# Designing a minibinder for an acidic, partly aromatic site on an NTF2 family protein

This site posed a mixed chemical problem: aromatic and aliphatic side chains lay among many aspartates and glutamates, which are costly to strip of water. The target was a nuclear transport factor 2 (NTF2) family protein from Micrococcales, possibly a single domain of it, and the binder was a helical design of 64 residues.

Target sequence: MTNPIPTSGAADATATDITVDDIATAAQAIVDAFAANDEADYFGRFAPDCSFAFHTDGVIHTERDAWQQGWRELRADGWEVLECHSLVTHIQLIPEGGIFVHELETTARTGDDTETYRERETIVFTRRDGELVAVHEHLSTIDDTAADTQTDASEAAA

Starting binder: MNYTKPELISISRRLKNEIKEAKRRGDDEEVERLLRELLEIVRQYPDNWRVRFYAFLVEQILSQ

Predicted starting complex, target first:
């Protein structure tokens, strides 16, 4: 889809509607590029000023290059995505974009071993220059249980 | 201890691997010793994302 013809004072409703399917497609493309370890395709789907809030970082990054540098360091250390799947998804449309929320499961090589881990992720998409791009990503842990080590109450009562 | 960034990545990955293996063997004393070592590195380098990533992986391993 090329840029629609801008019309001042006239409606062109076919040029601007963003659907749930559009957000789902944009999000799936990010997941697929991540799973393929395709740096250009993956990072090309984020705005240069995209912000990232990762549970693994002590600060919020306000530019794509910060996450891209971290990704390159992972790759250089032998990290490689083997699989990445959306498990639970929700899409909320907003003006000119959408909020994609999912729980994802990543299987990745970490040097000579593999690990499978789950995270909750929010990706906010907006239209820029006729394209949906990600402008914010939040990545958090999932706490399925109060998995605090069981303190044996009978032992403590003794 | 003054680790370079590549050294922090390697040490954190090694500790993750050793904790995973010790847990698999049921060696709870070794798991605790290694976890203490990892948490000291986290305390010294709390803003290092790679250290925090491997600590996250260890948390996932230990909660299984």

All structures and binding effects here were model predictions, and experiments might show something different.

At the start, binder helix 1 faced the target's Glu73, Asp77, Asp113 and Glu115, while helix 3 lay across its Thr56, Leu74, Trp79 and Tyr117. A script chose the changes, and each variant was built from and compared with the baseline, the best design up to that point.

## Q64R

The binder was changed by Q64R, with no net effect on predicted binding. Its terminal Gln64 had made no lasting contact, and arginine only grazed target Thr116 and Tyr117, probably too loosely to matter. The change was not kept.

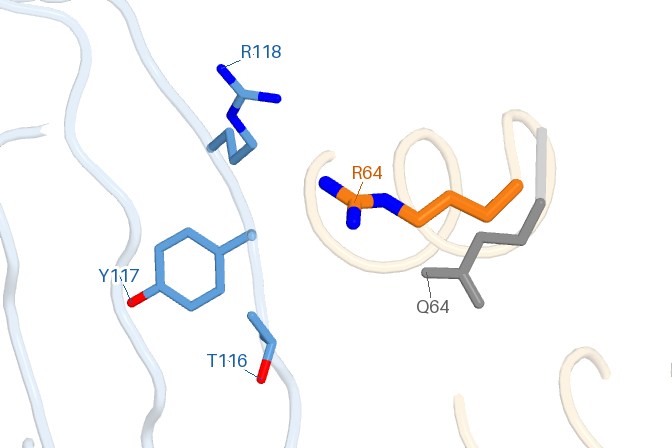
Q64R beside target Thr116, Tyr117 and Arg118, with the old side chain gray, the new one orange and target residues blue. Only one of the repeated predictions is pictured each time, with dashes for its possible hydrogen bonds; a bond that most other predictions lack is treated as absent in the text.

## R13A and I61V

Variant R13A/I61V showed a loss of predicted affinity and was dropped. In binder helix 1, Arg13 had hydrogen-bonded to the backbone of target Asp77, which alanine hardly reached. Binder position 61 only brushed target Glu115 with either side chain. The lost bond seemed the likelier cause, though the changes were not separated.

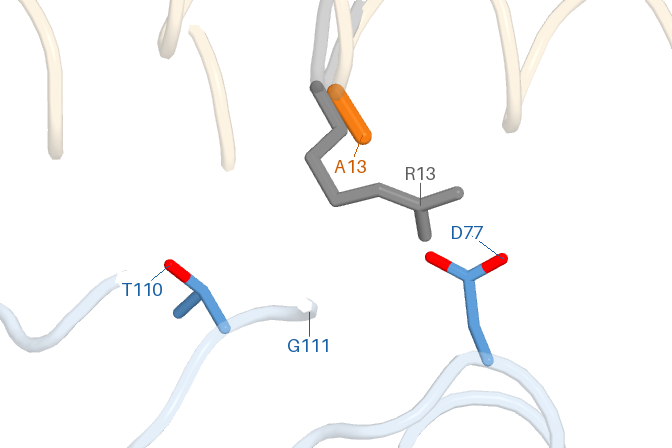
R13A near target Asp77, Thr110 and Gly111.

## R13I, R52K and F56L

In the model, R13I, R52K and F56L left the binder far worse at binding, and they were discarded. No reliable complex emerged. Binder Arg13 had bonded to the target backbone at Asp77, and Arg52 at His55 and Thr56, while binder Phe56 had rested against target His55, Tyr117, Glu119 and Thr141. With all three disturbed, the loss could not be assigned to one.

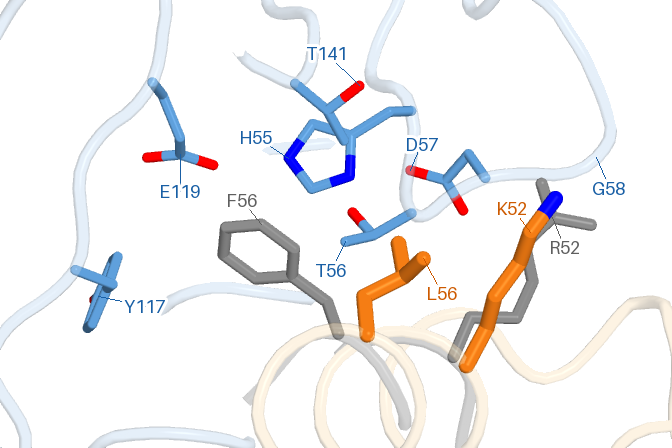
F56L and R52K, overlaid on the earlier pose, near target His55, Thr56, Asp57 and Tyr117.

## R13K

With R13K, predicted binding improved relative to the baseline. Lysine kept the positive charge and made the same hydrogen bond to the backbone of target Asp77 as arginine, so the contacts did not explain the gain. This variant became the baseline.

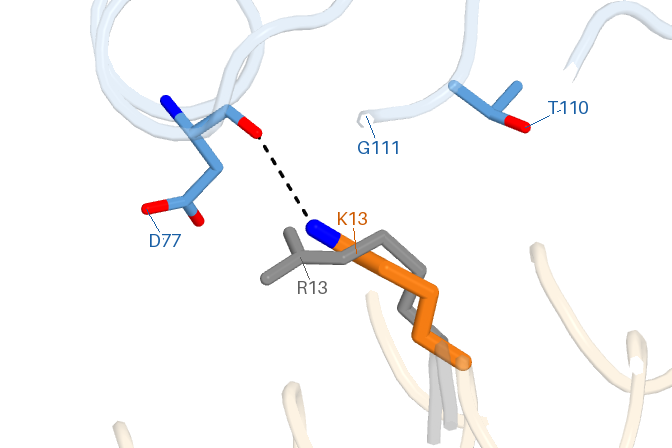
R13K near target Asp77, Thr110 and Gly111.

## F56K

The change F56K was followed by a large impairment of predicted binding and was rejected. The binder's phenylalanine, in helix 3, had covered target His55, Tyr117, Glu119 and Thr141; with lysine, the binder could not be placed with confidence. A flexible, charged chain was probably a poor substitute for a broad nonpolar ring, even beside a glutamate.

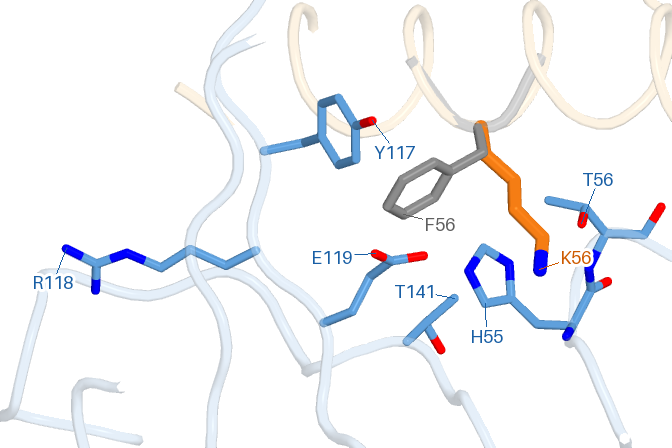
F56K, overlaid on the earlier pose, among target His55, Tyr117, Glu119 and Thr141.

## N48S and F53Y

Variant N48S/F53Y gained predicted affinity and became the baseline. Binder Phe53 had sat against target Thr56, Trp79 and Tyr117. Tyrosine kept that packing, reached target Leu74 and added hydrogen bonds to Trp79 and Tyr117. Binder loop position 48 had no stable contact before or after, so the new hydroxyl was the likelier, though unproven, source of the gain. Elsewhere, target Asp77 switched its salt bridge from binder Arg50 to Lys13.

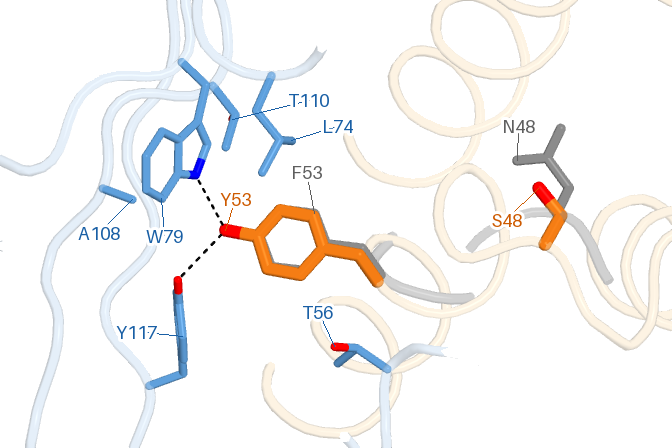
F53Y and N48S, with target Thr56, Leu74, Trp79 and Tyr117.

## I9R and N17K

I9R with N17K appeared to make the modelled binder far worse at binding, and neither was kept. In binder helix 1, Ile9 had leaned on target Asp77 and Asn17 had just reached target Asp113. The variant had no dependable pose to reveal the cause, but adding positive charge near these acids was evidently no guarantee of a gain.

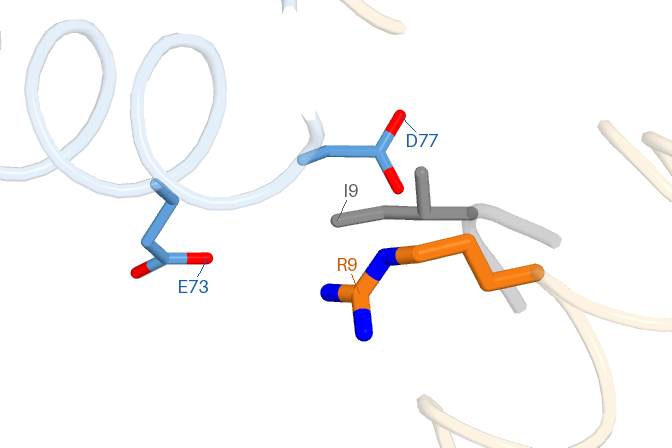
I9R, overlaid on the earlier pose, near target Glu73 and Asp77.

## Y53H

With Y53H, predicted binding deteriorated sharply, and the baseline stood. Binder Tyr53 had combined packing with hydrogen bonds to target Trp79 and Tyr117, whereas histidine gave no trustworthy bound structure. Its smaller, more polar ring probably could neither fill the same space nor reach the same partners.

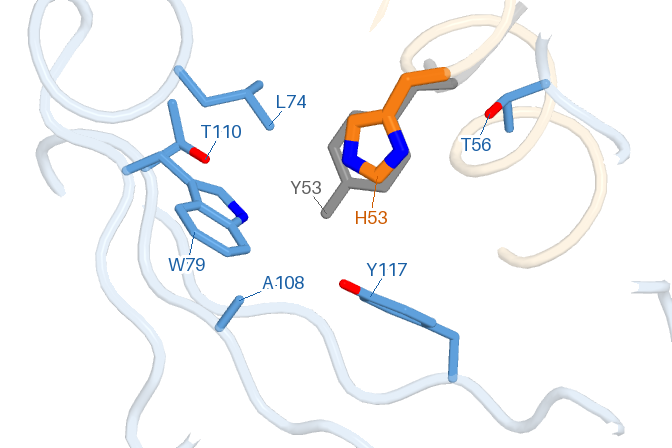
Y53H among target Thr56, Leu74, Trp79 and Tyr117.

## P46L, Y53T and F56L

The binder was changed by P46L, Y53T and F56L, and predicted binding was severely impaired. Its loop residue Pro46 had only skimmed target Gly58, but its Tyr53 and Phe56 had both packed against target Tyr117 and the surrounding surface. Losing both rings plausibly explained why no convincing pose remained. None of the changes was retained.

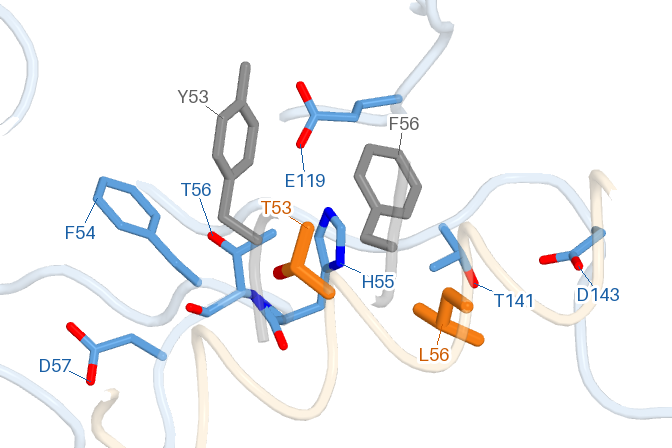
Y53T and F56L, overlaid on the earlier pose, near target His55, Thr56, Glu119 and Thr141.

## K13R and R50T

Variant K13R/R50T roughly matched the baseline in predicted affinity and was not adopted. Binder Arg13 preserved the salt bridge to target Asp77. In helix 3, Thr50 traded arginine's salt bridge with target Glu73 for hydrogen bonds to it and packing against target Glu73, Leu74 and Asp77, and the pose shifted. Since lysine had earlier outperformed arginine at binder position 13, a benefit from Thr50 may have been cancelled out.

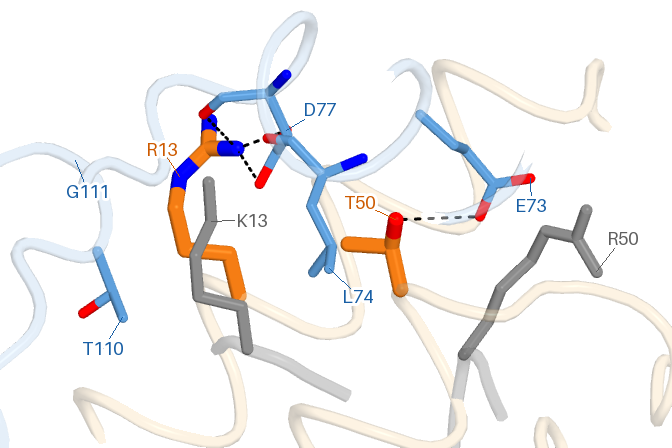
K13R and R50T near target Glu73, Leu74, Asp77 and Thr110.

## K20L and W49K

In the model, K20L and W49K left the binder much poorer at binding, and both were dropped. Binder Lys20 had formed salt bridges with target Asp113 and Glu115, and binder Trp49 had lain against target Asp57, Gly70, Glu73 and Leu74. The variant could not be positioned reliably, and losing either the charge pairs or the large ring could have been responsible.

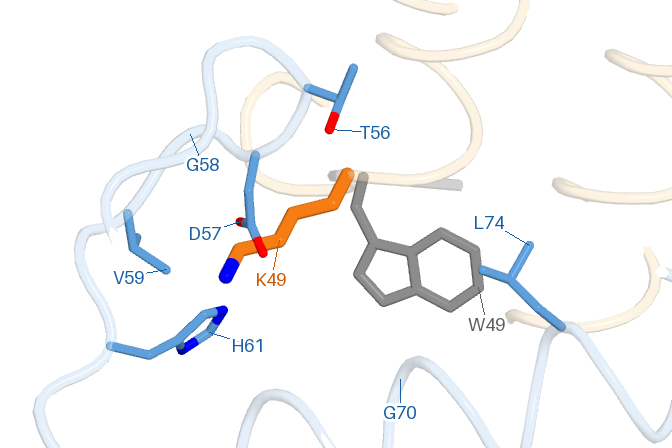
W49K, overlaid on the earlier pose, near target Asp57, His61, Gly70 and Leu74.

## K13E and L57I

With K13E and L57I, predicted binding fell far below the baseline, which was retained. Binder Lys13 had paired with target Asp77, whereas glutamate ended up near the like charge of target Asp113. The pose moved, and binder Lys20 lost its bridge to that aspartate. Binder Ile57 kept leucine's contacts with target Glu115 and Tyr117, making the charge reversal the stronger suspect.

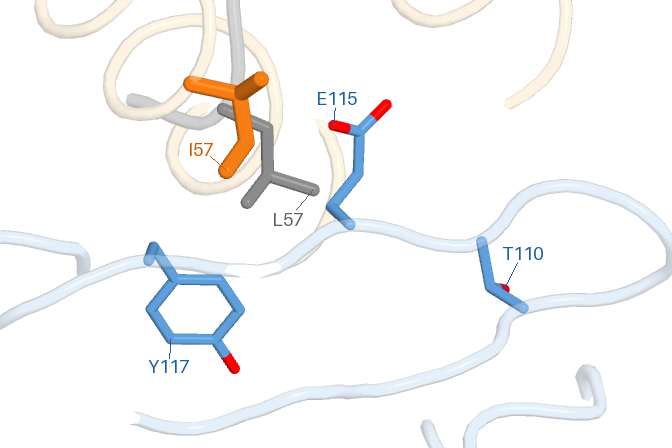
L57I beside target Thr110, Glu115 and Tyr117.

## K16L and W49H

The changes K16L and W49H greatly impaired predicted binding and were rejected. Binder Leu16 still touched target Glu115, but lacked lysine's salt bridge to it and its hydrogen bond to target Thr110. Binder His49 bonded to target Asp57 and the Thr56 backbone, giving up tryptophan's packing on the target helix at Gly70, Glu73 and Leu74. The new polar contacts apparently could not repay the combined losses.

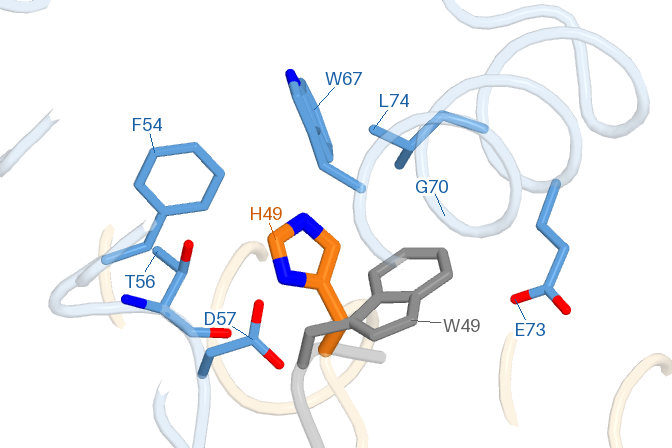
W49H with target Thr56, Asp57, Gly70, Glu73 and Leu74.

## Q44R, R50T and Y54L

Variant Q44R/R50T/Y54L brought a gain in predicted affinity, and all three changes entered the baseline. Binder Thr50 packed against and hydrogen-bonded to target Asp77, replacing arginine's bridge to target Glu73. Binder Leu54 touched target Thr110 more lightly than tyrosine had, and position 44, in binder helix 2, made no persistent contact either way.

The pose shifted, and binder Trp49 gained packing on target Phe54 and His61. Binder Asn17 gained a hydrogen bond to target Asp113, while binder Lys13, Lys16 and Lys20 each lost a polar contact. The smaller side chains may have let helix 3 settle differently, but no single change could be credited.

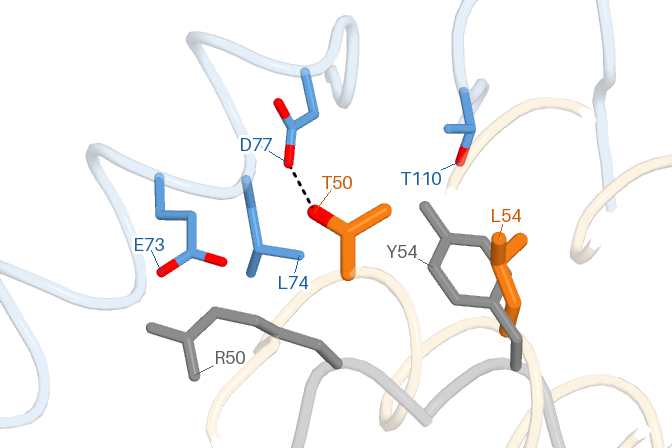
R50T and Y54L near target Glu73, Leu74, Asp77 and Thr110.

## T50R and Q60D

T50R with Q60D appeared to leave the modelled binder far worse at binding, so the baseline stood. Binder Arg50 made a salt bridge to target Asp77 in place of threonine's hydrogen bond, but neighboring Trp49 lost its contacts with target His61 and Glu73. Binder Asp60 still met target Tyr117, as glutamine had, while bringing negative charge to an acidic surface. Bulk, repulsion or both may have outweighed the new bridge.

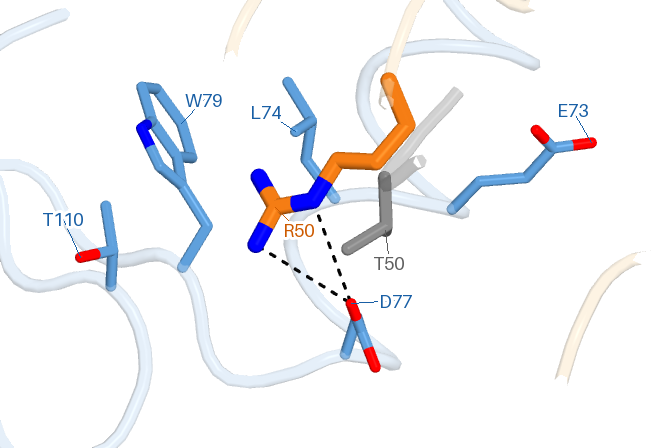
T50R near target Glu73, Leu74, Asp77 and Trp79.

## Y53R, F56L and S63A

With Y53R, F56L and S63A, predicted binding deteriorated, and the variant was set aside. Binder Arg53 kept tyrosine's contacts with target Leu74 and Tyr117 but lost Trp79. Binder Leu56 held target His55 and Thr56 without reaching Tyr117, Glu119 or Thr141, and binder Ala63 only grazed target Asp143, where serine had packed. Thinner contact along helix 3 was the probable cause.

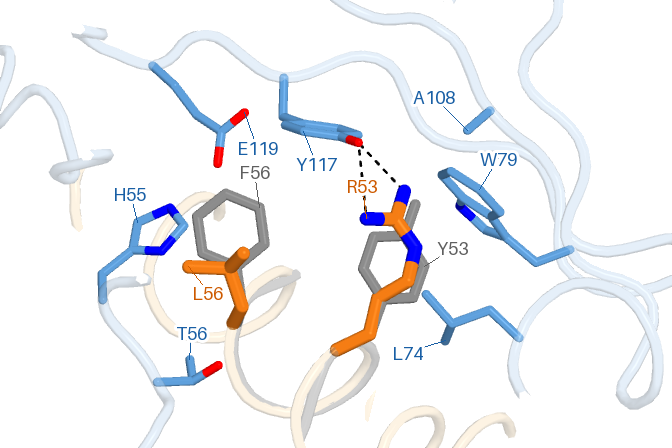
Y53R and F56L among target His55, Thr56, Leu74, Trp79 and Tyr117.

## K5F, W49I and Y53F

The binder was changed by K5F, W49I and Y53F, and a large predicted impairment followed. Its Phe5 rested on target Asp77 without lysine's salt bridges to Glu73 and Asp77. Its Ile49 no longer reached target Phe54 or His61, and its Phe53 kept the ring packing but lost the hydrogen bonds to target Trp79 and Tyr117. Each loss could have contributed, and none of the changes was kept.

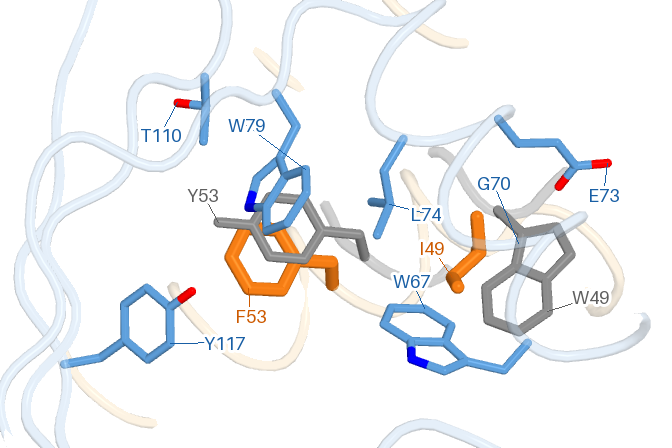
W49I and Y53F with target Trp67, Glu73, Leu74, Trp79 and Tyr117.

## N17D

Variant N17D was about level with the baseline in predicted affinity and was not carried forward. Binder Asn17 had hydrogen-bonded to target Asp113, and aspartate put a like charge there instead. Binder Lys13 gained a bond to the backbone of target Asp77, which may have offset the cost.

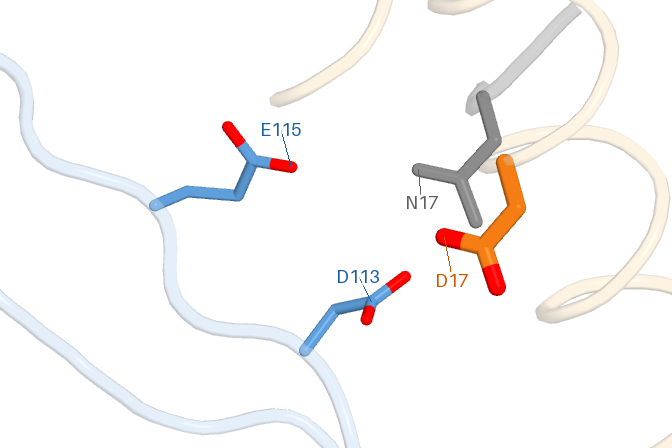
N17D near target Asp113 and Glu115.

## F56R and Q60E

In the model, F56R and Q60E made the binder far worse at binding, and both were discarded. Binder Phe56 had covered target His55, Thr56, Tyr117, Glu119 and Thr141, with binder Gln60 also against Tyr117. The pose moved, and neither replacement held a lasting contact. As with F56K, charge seemed a poor exchange for the ring, although Q60E may have shared the blame.

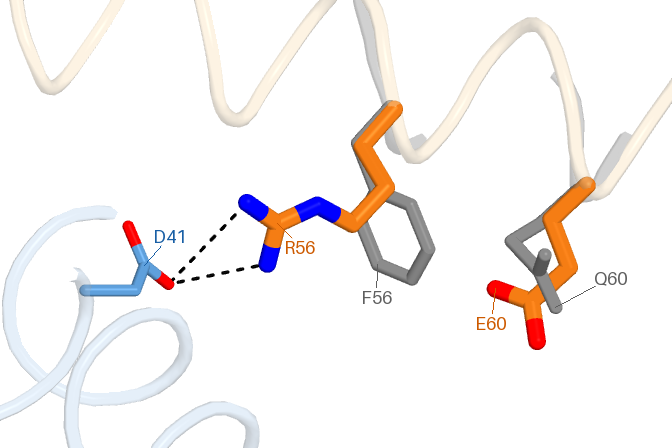
F56R and Q60E, with the old binder overlaid on the new pose and target Asp41 drawn.

## The final design

The best design overall was the Q44R/R50T/Y54L variant, which also carried R13K, N48S and F53Y. Its predicted binding was far better than that of the starting binder, and its interface was modelled with confidence.

Final binder: MNYTKPELISISKRLKNEIKEAKRRGDDEEVERLLRELLEIVRRYPDSWTVRYLAFLVEQILSQ

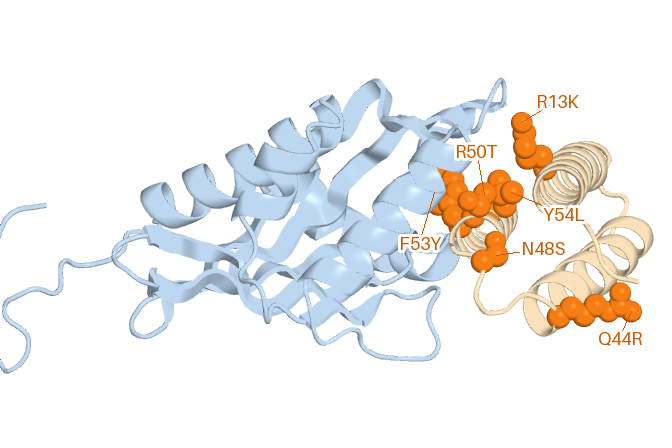
The final complex, with the target pale blue, the binder pale orange and side chains that differ from the start as orange spheres.

## What the target wanted from a binder

The predictions favored three aromatic residues on binder helix 3. Trp49 spread across target Phe54, His61 and the helix from Trp67 to Leu74. Tyr53 both packed against and hydrogen-bonded to target Trp79 and Tyr117, and Phe56 covered the patch around target His55 and Tyr117. Single changes supported the importance of positions 53 and 56, whereas Trp49 was only changed in combination. Beside these rings, the best binder had a small, polar Thr50 against target Asp77 and an Arg52 paired with target Asp57.

On binder helix 1, the predictions favored lysines facing the target's acids: Lys5 with Glu73 and Asp77, Lys13 with Asp112, Lys16 with Asp113 and Glu115, and Lys20 with Glu115. Only Lys13 was tested alone, and it did better than arginine.

Predicted binding suffered in every variant that put a smaller or charged side chain in place of one of the three rings. Combined changes also argued, less firmly, against nonpolar replacements for the lysines and against acids at binder positions 13 and 60, although an acid was tolerated at 17. Extra positive charge did nothing at position 64 and was harmful at 9 and 17 together, so the predictions favored specific charge pairs around an intact aromatic core over simply making the binder more positive.